# Tuning an antibody Fv against a Treponema phagedenis cupin domain

The starting design was an antibody Fv set against a cupin domain protein from Treponema phagedenis, with both chains touching the target.

Target sequence: MVITKSEMTTRVQNELKGGKGEVRIIDYFKNDLVPNCKLFSEMTIPAGGSIGEHTHLNETEVYVIRSGSAIVTDSGKDLPAAAGDIVVTGHNQSHSIRNAGDTPLIITAVIVTE

Starting design: VH: QVQLQESGAEVMKPGASVKISCKATGYTFTNYDMEWMKQRPGGGLEYIGEIDPGNGKSYYNEKFKGKATFTADTSSNTAYMQLSSLTSEDSAVYYCARDDYFDFYWGQGTTLTVSS VL: DIELTQSPATLSVTPGDSVSLSCRASQSVFKNLHWYQQKSHEPPRLLIKYATQLDSGIPSRFSGSGSGTDFTLSINSVETEDFGMYFCGQDFSGLRTFGGGTKLEIK

Folding the sequences together gives this model.
């Protein structure tokens, strides 16, 4: 199966998870297509923007940094992440991500349930 | 618009079981988790757990394991919670709620009265 | 479990008064603290999400502030339809918890 770009849903979330700015989201598919995959989306975080600190219960969230630069807060520790890096936040841990640069931060976000 | 319609009030005897329904309209049922909450007289709210209708998997608050069982029927867009071995401690209002990464909506509540 | 402590338990006020309701978390929930209004025989109604964000259709006399462990819901010039119960709830931990509520009643 090929899902074309024109079939994907685009939306916008302000202050996602209590963060800053307007996050643009492209949902690649609905959660019923791939078992145990709750989220598979591209997210664009503007300069000065962020996704707020939040927790995952019985699931793992992965960010793939597509372009730009980020500071990830993972269980209270700030870590830099650059294009090509992968951020993994495990079961019952908290994280946030903010754009550390002056260009858009583009990530792919995936949530896999247990 | 998102609507969650719960089944009507129930009066049950101790030791019985009850099944509360929550019919979802206005969105794709399998795309969002369904949560369940209990509100006892006096206002206290407790999270019971949740079901992913897309894959049928459930998570239960440890306090409610063995008391509550969740199911979902994707053909009728309806989530169910069964409460077993009822006692007077189960008398409460029970809410379903739609949970997703972005938004949260409540059903109107189902009042359960367990009395002898 | 993250325990939420609301105070006071009851506020008796006259329409037109301004009030503040407190919610304290036993550990940091960052901004994952939400405020709900509940009138008799109705489900909770979301007022404020993520500590400060007014939900759609909620009057601007409601506002929220705080982060971490200390949160405040403020009502500027209480109206007669505002009387009822107010709850805070958190979804930062995997186990949602709620405060015991504050009853706002006519003096």
């Amino acid at each position: 199966m090929v899902i074309t770009k024109s079939e994907m849903t685009t939306r916008v979330q302000n202050e996602l998870k209590g963060g800053k700015g307007e996050v643009r989201i492209i949902d690649y598919f609905k959660n019923d297509l791939v078992p145990n995959c709750k989220l598979f989306s591209e997210m664009t975080i503007p300069a000065g923007g962020s996704i707020g600190e939040h927790t995952h219960l019985n699931e793992t969230e992965v960010y793939v940094i597509r372009s730009g630069s980020a500071i990830v807060t993972d269980s209270g520790k700030d870590l830099p992440a650059a294009a090509g890096d992968i951020v993994v936040t495990g079961h019952n841990q908290s994280h946030s991500i903010r754009n550390a640069g002056d260009t858009p931060l583009i990530i792919t976000a995936v949530i896999v349930t247990e | 618009q998102v609507q969650l319609q719960e089944s009507g009030a129930e009066v049950m005897k101790p030791g019985a079981s009850v099944k509360i329904s929550c019919k979802a309209t206005g969105y794709t049922f399998t795309n969002y988790d369904m949560e369940w909450m209990k509100q006892r007289p006096g206002g206290g709210l407790e999270y019971i757990g949740e079901i992913d209708p897309g894959n049928g998997k459930s998570y239960y608050n440890e306090k409610f394991k063995g008391k509550a069982t969740f199911t979902a029927d994707t053909s009728s867009n309806t989530a169910y919670m069964q409460l077993s071995s009822l006692t007077s401690e189960d008398s409460a209002v029970y809410y379903c709620a739609r949970d997703d990464y972005f938004d949260f909506y409540w059903g109107q509540g189902t009042t359960l009265t367990v009395s002898s | 479990d993250i325990e939420l402590t609301q105070s006071p338990a009851t506020l008796s006020v006259t329409p037109g008064d301004s009030v503040s309701l407190s919610c304290r978390a036993s550990q940091s929930v960052f901004k994952n603290l939400h405020w709900y209004q509940q009138k008799s025989h109705e489900p909770p109604r979301l007022l404020i999400k993520y500590a400060t964000q007014l939900d759609s259709g909620i009057p601007s006399r409601f506002s929220g502030s705080g982060s971490g462990t200390d949160f405040t819901l403020s009502i500027n010039s209480v109206e007669t339809e505002d009387f009822g119960m107010y709850f805070c709830g958190q979804d930062f931990s995997g186990l949602r918890t709620f405060g015991g509520g504050t009853k706002l009643e006519i003096k």

Every structure and binding outcome here was computed, and nothing was measured. Binder residues carry H: (heavy) or L: (light), target residues have no prefix, and numbering is sequential along each chain.

In CDR-H3, H:Tyr101 and H:Phe102 lay against the surface around Leu16. CDR-H1 met Lys30 to Asp32 and Lys38, while CDR-H2 reached Asn36 and Glu114. The light chain touched the loop from Glu15 to Gly18 and the stretch from Glu53 to Thr55. Each step was made from, and compared with, the best design so far, called the baseline.

## 1. H:Asp33Tyr

H:Asp33, in CDR-H1, formed a salt bridge with Lys38. Modelling its swap to tyrosine suggested essentially unchanged binding, so the baseline stayed. The ring only grazed Leu57, Asn58, Glu59 and Thr113. Either the salt bridge mattered little or shifts elsewhere offset its loss.

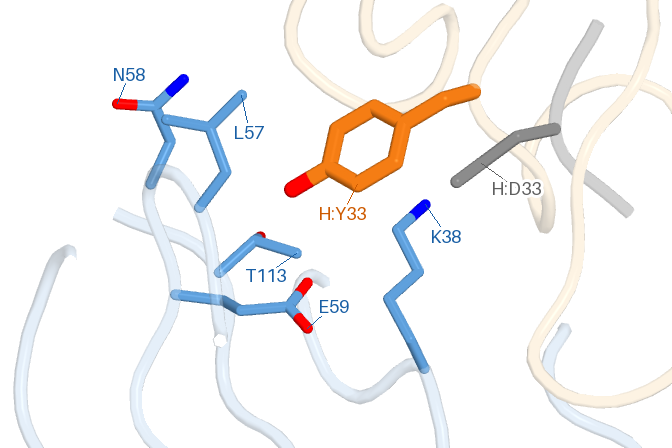
H:Asp33Tyr near Lys38, Asn58 and Thr113, with the old side chain gray, the new one orange and target residues blue. Here and below, any dashes link polar atoms that lie close in one sampled model; the text goes by what most predictions agree on, which may be fewer bonds.

## 2. H:Asn31Arg and L:Tyr50Asp

H:Asn31, in CDR-H1, touched the target's Lys30 and Asn31, while L:Tyr50, in CDR-L2, rested on Lys17 and Gly18. The binder bearing both swaps was predicted to fall far below the baseline and was dropped. It could not be placed reliably on the target, so contacts could not show which swap was responsible.

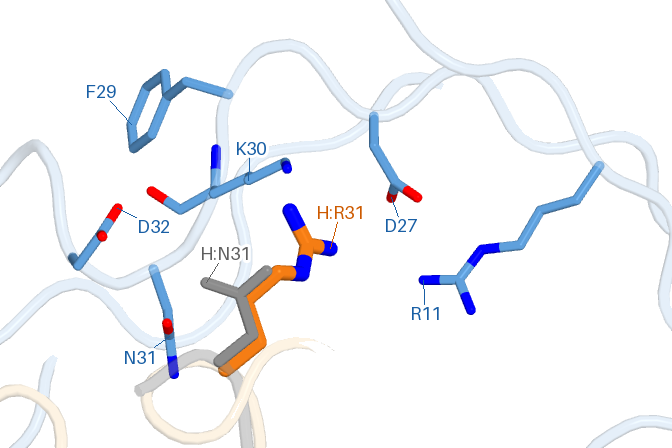
H:Asn31Arg overlaid on the earlier pose, near the target's Phe29 to Asp32.

## 3. H:Asn55Ser

H:Asn55, in CDR-H2, brushed Asn36 and Thr113. With serine there, predicted binding held steady, and the baseline was retained. Serine still skimmed Asn36, suggesting a peripheral position that tolerated a smaller polar group.

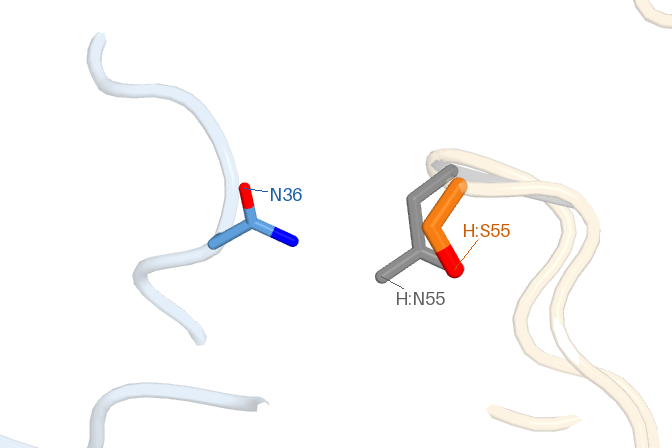
H:Asn55Ser beside Asn36, with the old binder overlaid on the new pose.

## 4. H:Asn31Ser and H:Phe102Leu

This step again changed H:Asn31, beside Lys30, along with H:Phe102, which lay against Arg11, Gln13, Leu16 and Ile25. The modelled interaction lost a great deal of strength, and neither swap was kept. No dependable pose emerged. Leucine may have covered that patch less well than a flat ring, but its effect was not separated from the serine's.

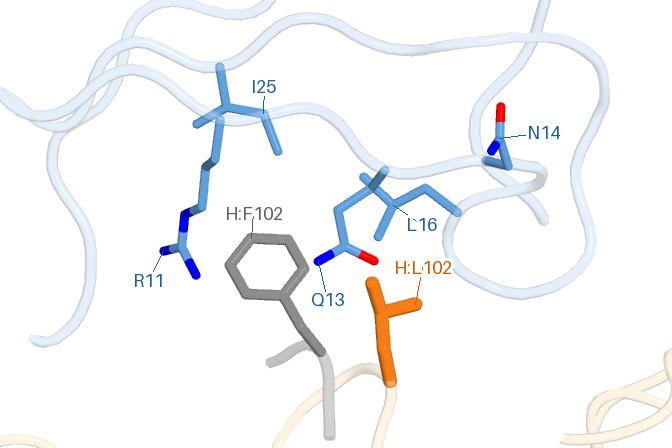
H:Phe102Leu overlaid on the earlier pose, near Arg11, Gln13, Leu16 and Ile25.

## 5. H:Tyr59Glu and H:Tyr101Phe

H:Tyr59, in CDR-H2, just reached Asn58. H:Tyr101 pressed against Leu16, Lys17 and Ile111 and hydrogen-bonded to His54. Modelling the pair suggested poorer binding, so both tyrosines stayed. The variant's placement was uncertain, and either the added charge or the missing hydroxyl could have contributed.

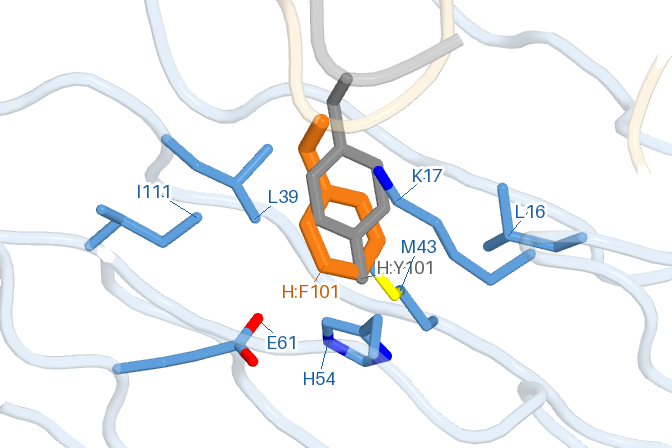
H:Tyr101Phe among Leu16, Lys17, His54 and Ile111.

## 6. H:Asp52Asn

H:Asp52, in CDR-H2, had no consistent partner on the target. The binder bearing asparagine was predicted to outperform the baseline and replaced it.

The new amide hydrogen-bonded to the backbone of Glu114. Unlike aspartate, asparagine can donate a hydrogen bond and carries no charge, which probably suited this acidic end of the target. The wider interface shifted too: H:Tyr32 settled against Lys38 and L:Tyr50 bonded to Lys17, while the H:Asp33 salt bridge and the bond from H:Tyr101 to His54 were among the losses.

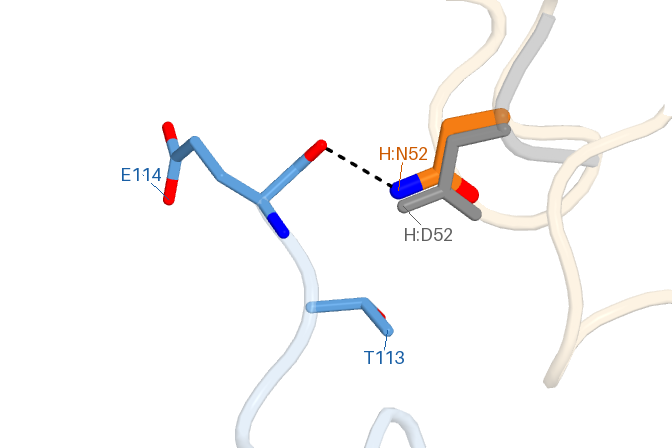
H:Asp52Asn beside Thr113 and Glu114, with the old binder overlaid on the new pose.

## 7. L:Gly94Ile

L:Gly94, in CDR-L3, made only glancing contact with Leu57. With isoleucine, predicted binding weakened, and glycine was kept. The new side chain rested on Leu57 and Asn92, but L:Phe92 lost its packing against His54. A branched residue may have distorted the loop, costing more than the added contacts returned.

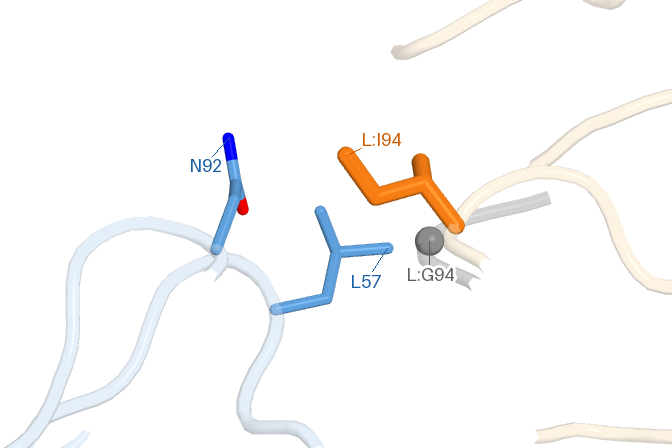
L:Gly94Ile beside Leu57 and Asn92.

## 8. H:Tyr59Gly and L:Lys31Arg

By now H:Tyr59 leaned on Asn58 and hydrogen-bonded to it, while L:Lys31, in CDR-L1, touched Gly18. The variant's computed interaction lost strength against the baseline, and it was set aside. Arginine preserved the Gly18 contact, whereas glycine no longer engaged the target. Losing the tyrosine seemed the likelier cause, although neither swap was tested alone.

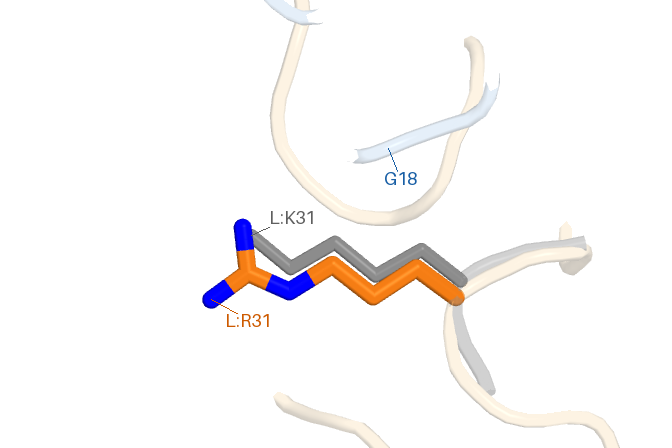
L:Lys31Arg beside Gly18.

## 9. H:Tyr101Trp and L:Lys31Thr

H:Tyr101 sat among Leu16, Lys17, Leu39 and Ile111, and L:Lys31 lay against Gly18. Modelling these swaps suggested much poorer binding, and the baseline stood. The prediction gave no trustworthy arrangement. Tryptophan may have been too bulky for the site, though threonine could also have hurt.

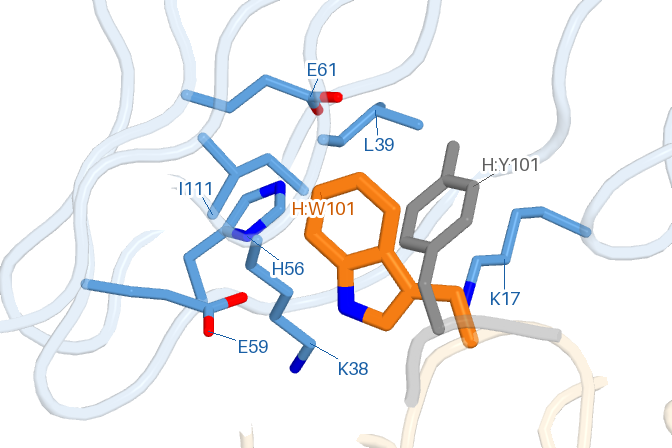
H:Tyr101Trp overlaid on the earlier pose, near Lys17, Leu39 and Ile111.

## 10. L:Tyr50Glu

L:Tyr50 covered Lys17 and Gly18 and hydrogen-bonded to Lys17. The binder bearing glutamate underperformed the baseline in the prediction and was not kept. Glutamate still touched Lys17 but lost the hydrogen bond and the Gly18 contact, and no salt bridge appeared. The ring's broad surface apparently mattered more than an opposite charge near the lysine.

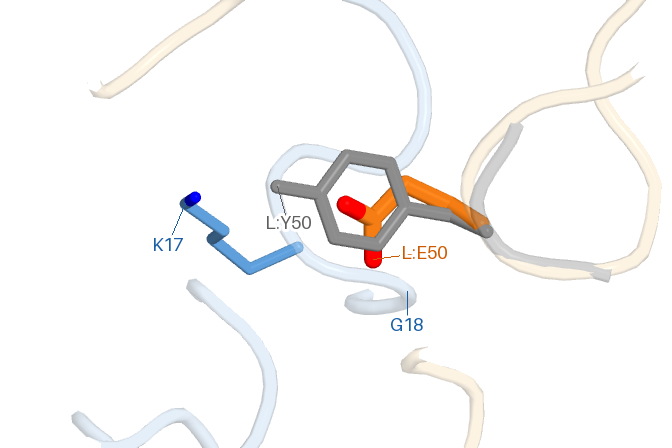
L:Tyr50Glu beside Lys17 and Gly18.

## 11. H:Asn31Arg and H:Asp33Tyr

In this baseline, H:Asn31 bonded to the backbone of Asn36, and H:Asp33 had no lasting contact. With both swaps, predicted binding improved greatly, and the variant became the baseline.

Arginine lay along Phe29, Lys30 and Lys38 and hydrogen-bonded to the target's backbone at Phe29, Lys30, Asn31, Cys37 and Lys38. Its long, donor-rich side chain plausibly suited the carbonyls there. Tyrosine rested on Asn58 and Thr113 and bonded to the backbones of Asn58 and Glu114. Both swaps had appeared earlier without benefit, but in different sequence contexts, so the credit belonged to the pair.

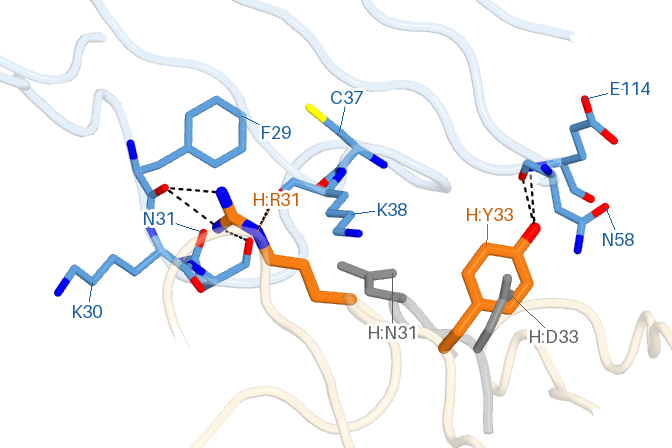
H:Asn31Arg and H:Asp33Tyr with Phe29, Lys30, Lys38, Asn58 and Glu114.

## 12. L:Tyr50Lys

L:Tyr50 still held its place on Lys17 and Gly18. The lysine variant's modelled interaction was far weaker than the baseline's, so tyrosine remained. There was no reliable pose to inspect. Removing the ring probably hurt, as with glutamate, and repulsion from Lys17 may have added to the cost.

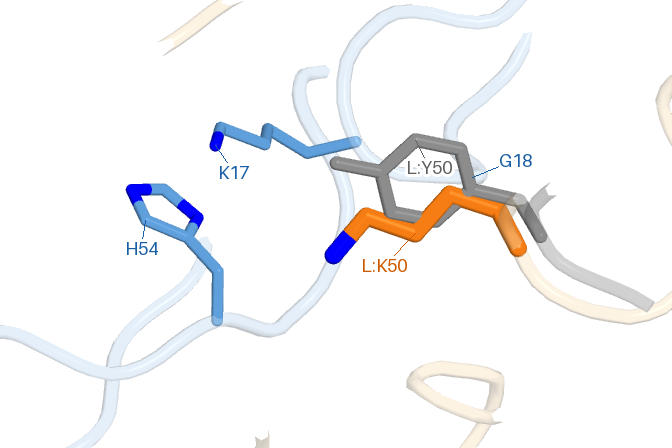
L:Tyr50Lys near Lys17, Gly18 and His54.

## 13. H:Lys57Asn

H:Lys57, in CDR-H2, now only brushed Glu114. Modelling asparagine there suggested better binding, and the swap was carried forward. It nestled against Glu114 and hydrogen-bonded to its backbone, while H:Tyr59 gave up a bond to that residue. A short amide seemingly fitted better than a long, flexible lysine, despite the lysine's complementary charge.

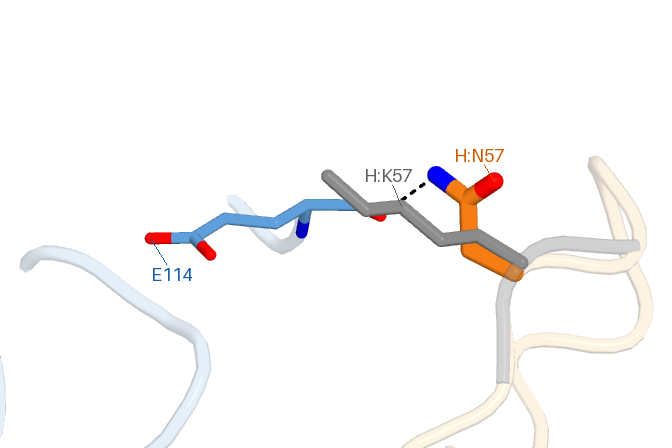
H:Lys57Asn beside Glu114.

## 14. H:Tyr101Gln

H:Tyr101 was surrounded by Leu16, Lys17, Leu39, Met43 and Ile111. The binder bearing glutamine was predicted to perform far worse than the baseline and was discarded. Its position on the target was unresolved, but a flexible polar side chain was probably a poor substitute for a ring in this largely hydrophobic site.

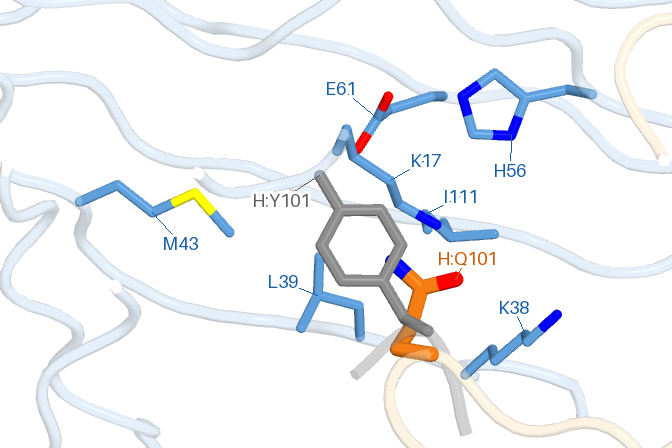
H:Tyr101Gln near Lys17, Leu39, Met43 and Ile111.

## 15. H:Asn52Asp

H:Asn52 now hydrogen-bonded to Asn36 and Thr113. With aspartate restored, predicted binding weakened sharply, and asparagine stayed. Aspartate kept the Thr113 bond and formed a salt bridge with Lys38, but the Asn36 bond disappeared. H:Arg31 also lost its packing on Lys30 and its bonds to the Phe29 and Lys38 backbones. The charge may have disturbed a network worth more than the salt bridge.

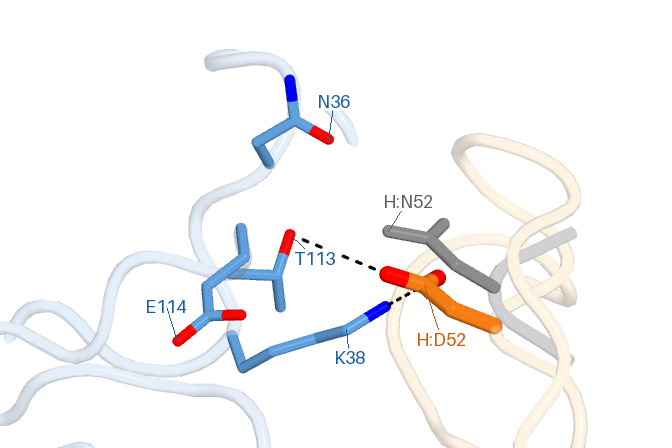
H:Asn52Asp among Asn36, Lys38, Thr113 and Glu114.

## The final design and what the predictions favored

The best design came from step 13 and carried H:Asn31Arg, H:Asp33Tyr, H:Asp52Asn and H:Lys57Asn. It was predicted to bind far better than the start, with a confidently modelled interface.

Final design: VH: QVQLQESGAEVMKPGASVKISCKATGYTFTRYYMEWMKQRPGGGLEYIGEINPGNGNSYYNEKFKGKATFTADTSSNTAYMQLSSLTSEDSAVYYCARDDYFDFYWGQGTTLTVSS VL: DIELTQSPATLSVTPGDSVSLSCRASQSVFKNLHWYQQKSHEPPRLLIKYATQLDSGIPSRFSGSGSGTDFTLSINSVETEDFGMYFCGQDFSGLRTFGGGTKLEIK

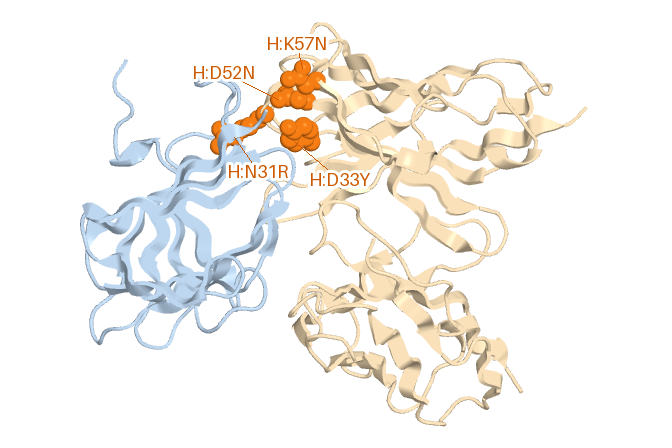
The final complex, with the target pale blue, the binder pale orange and side chains that differ from the start as orange spheres.

The predictions favored keeping aromatic side chains around Leu16 and Lys17: H:Tyr101 in the hydrophobic site and L:Tyr50 over Lys17 and Gly18. Paired swaps gave less direct support for H:Phe102 and for H:Tyr59 beside Asn58. Glycine was preferred to isoleucine at L:94, perhaps because it let L:Phe92 stay against His54.

The predicted gains came from CDR-H1 and CDR-H2 side chains able to donate hydrogen bonds, largely to the target's backbone: H:Arg31 together with H:Tyr33, and neutral amides at H:52 and H:57. The predictions argued against an acid at H:52, either charge at L:50 and losing the ring at H:101. On this surface, they favored close fit and hydrogen bonding over simply pairing opposite charges.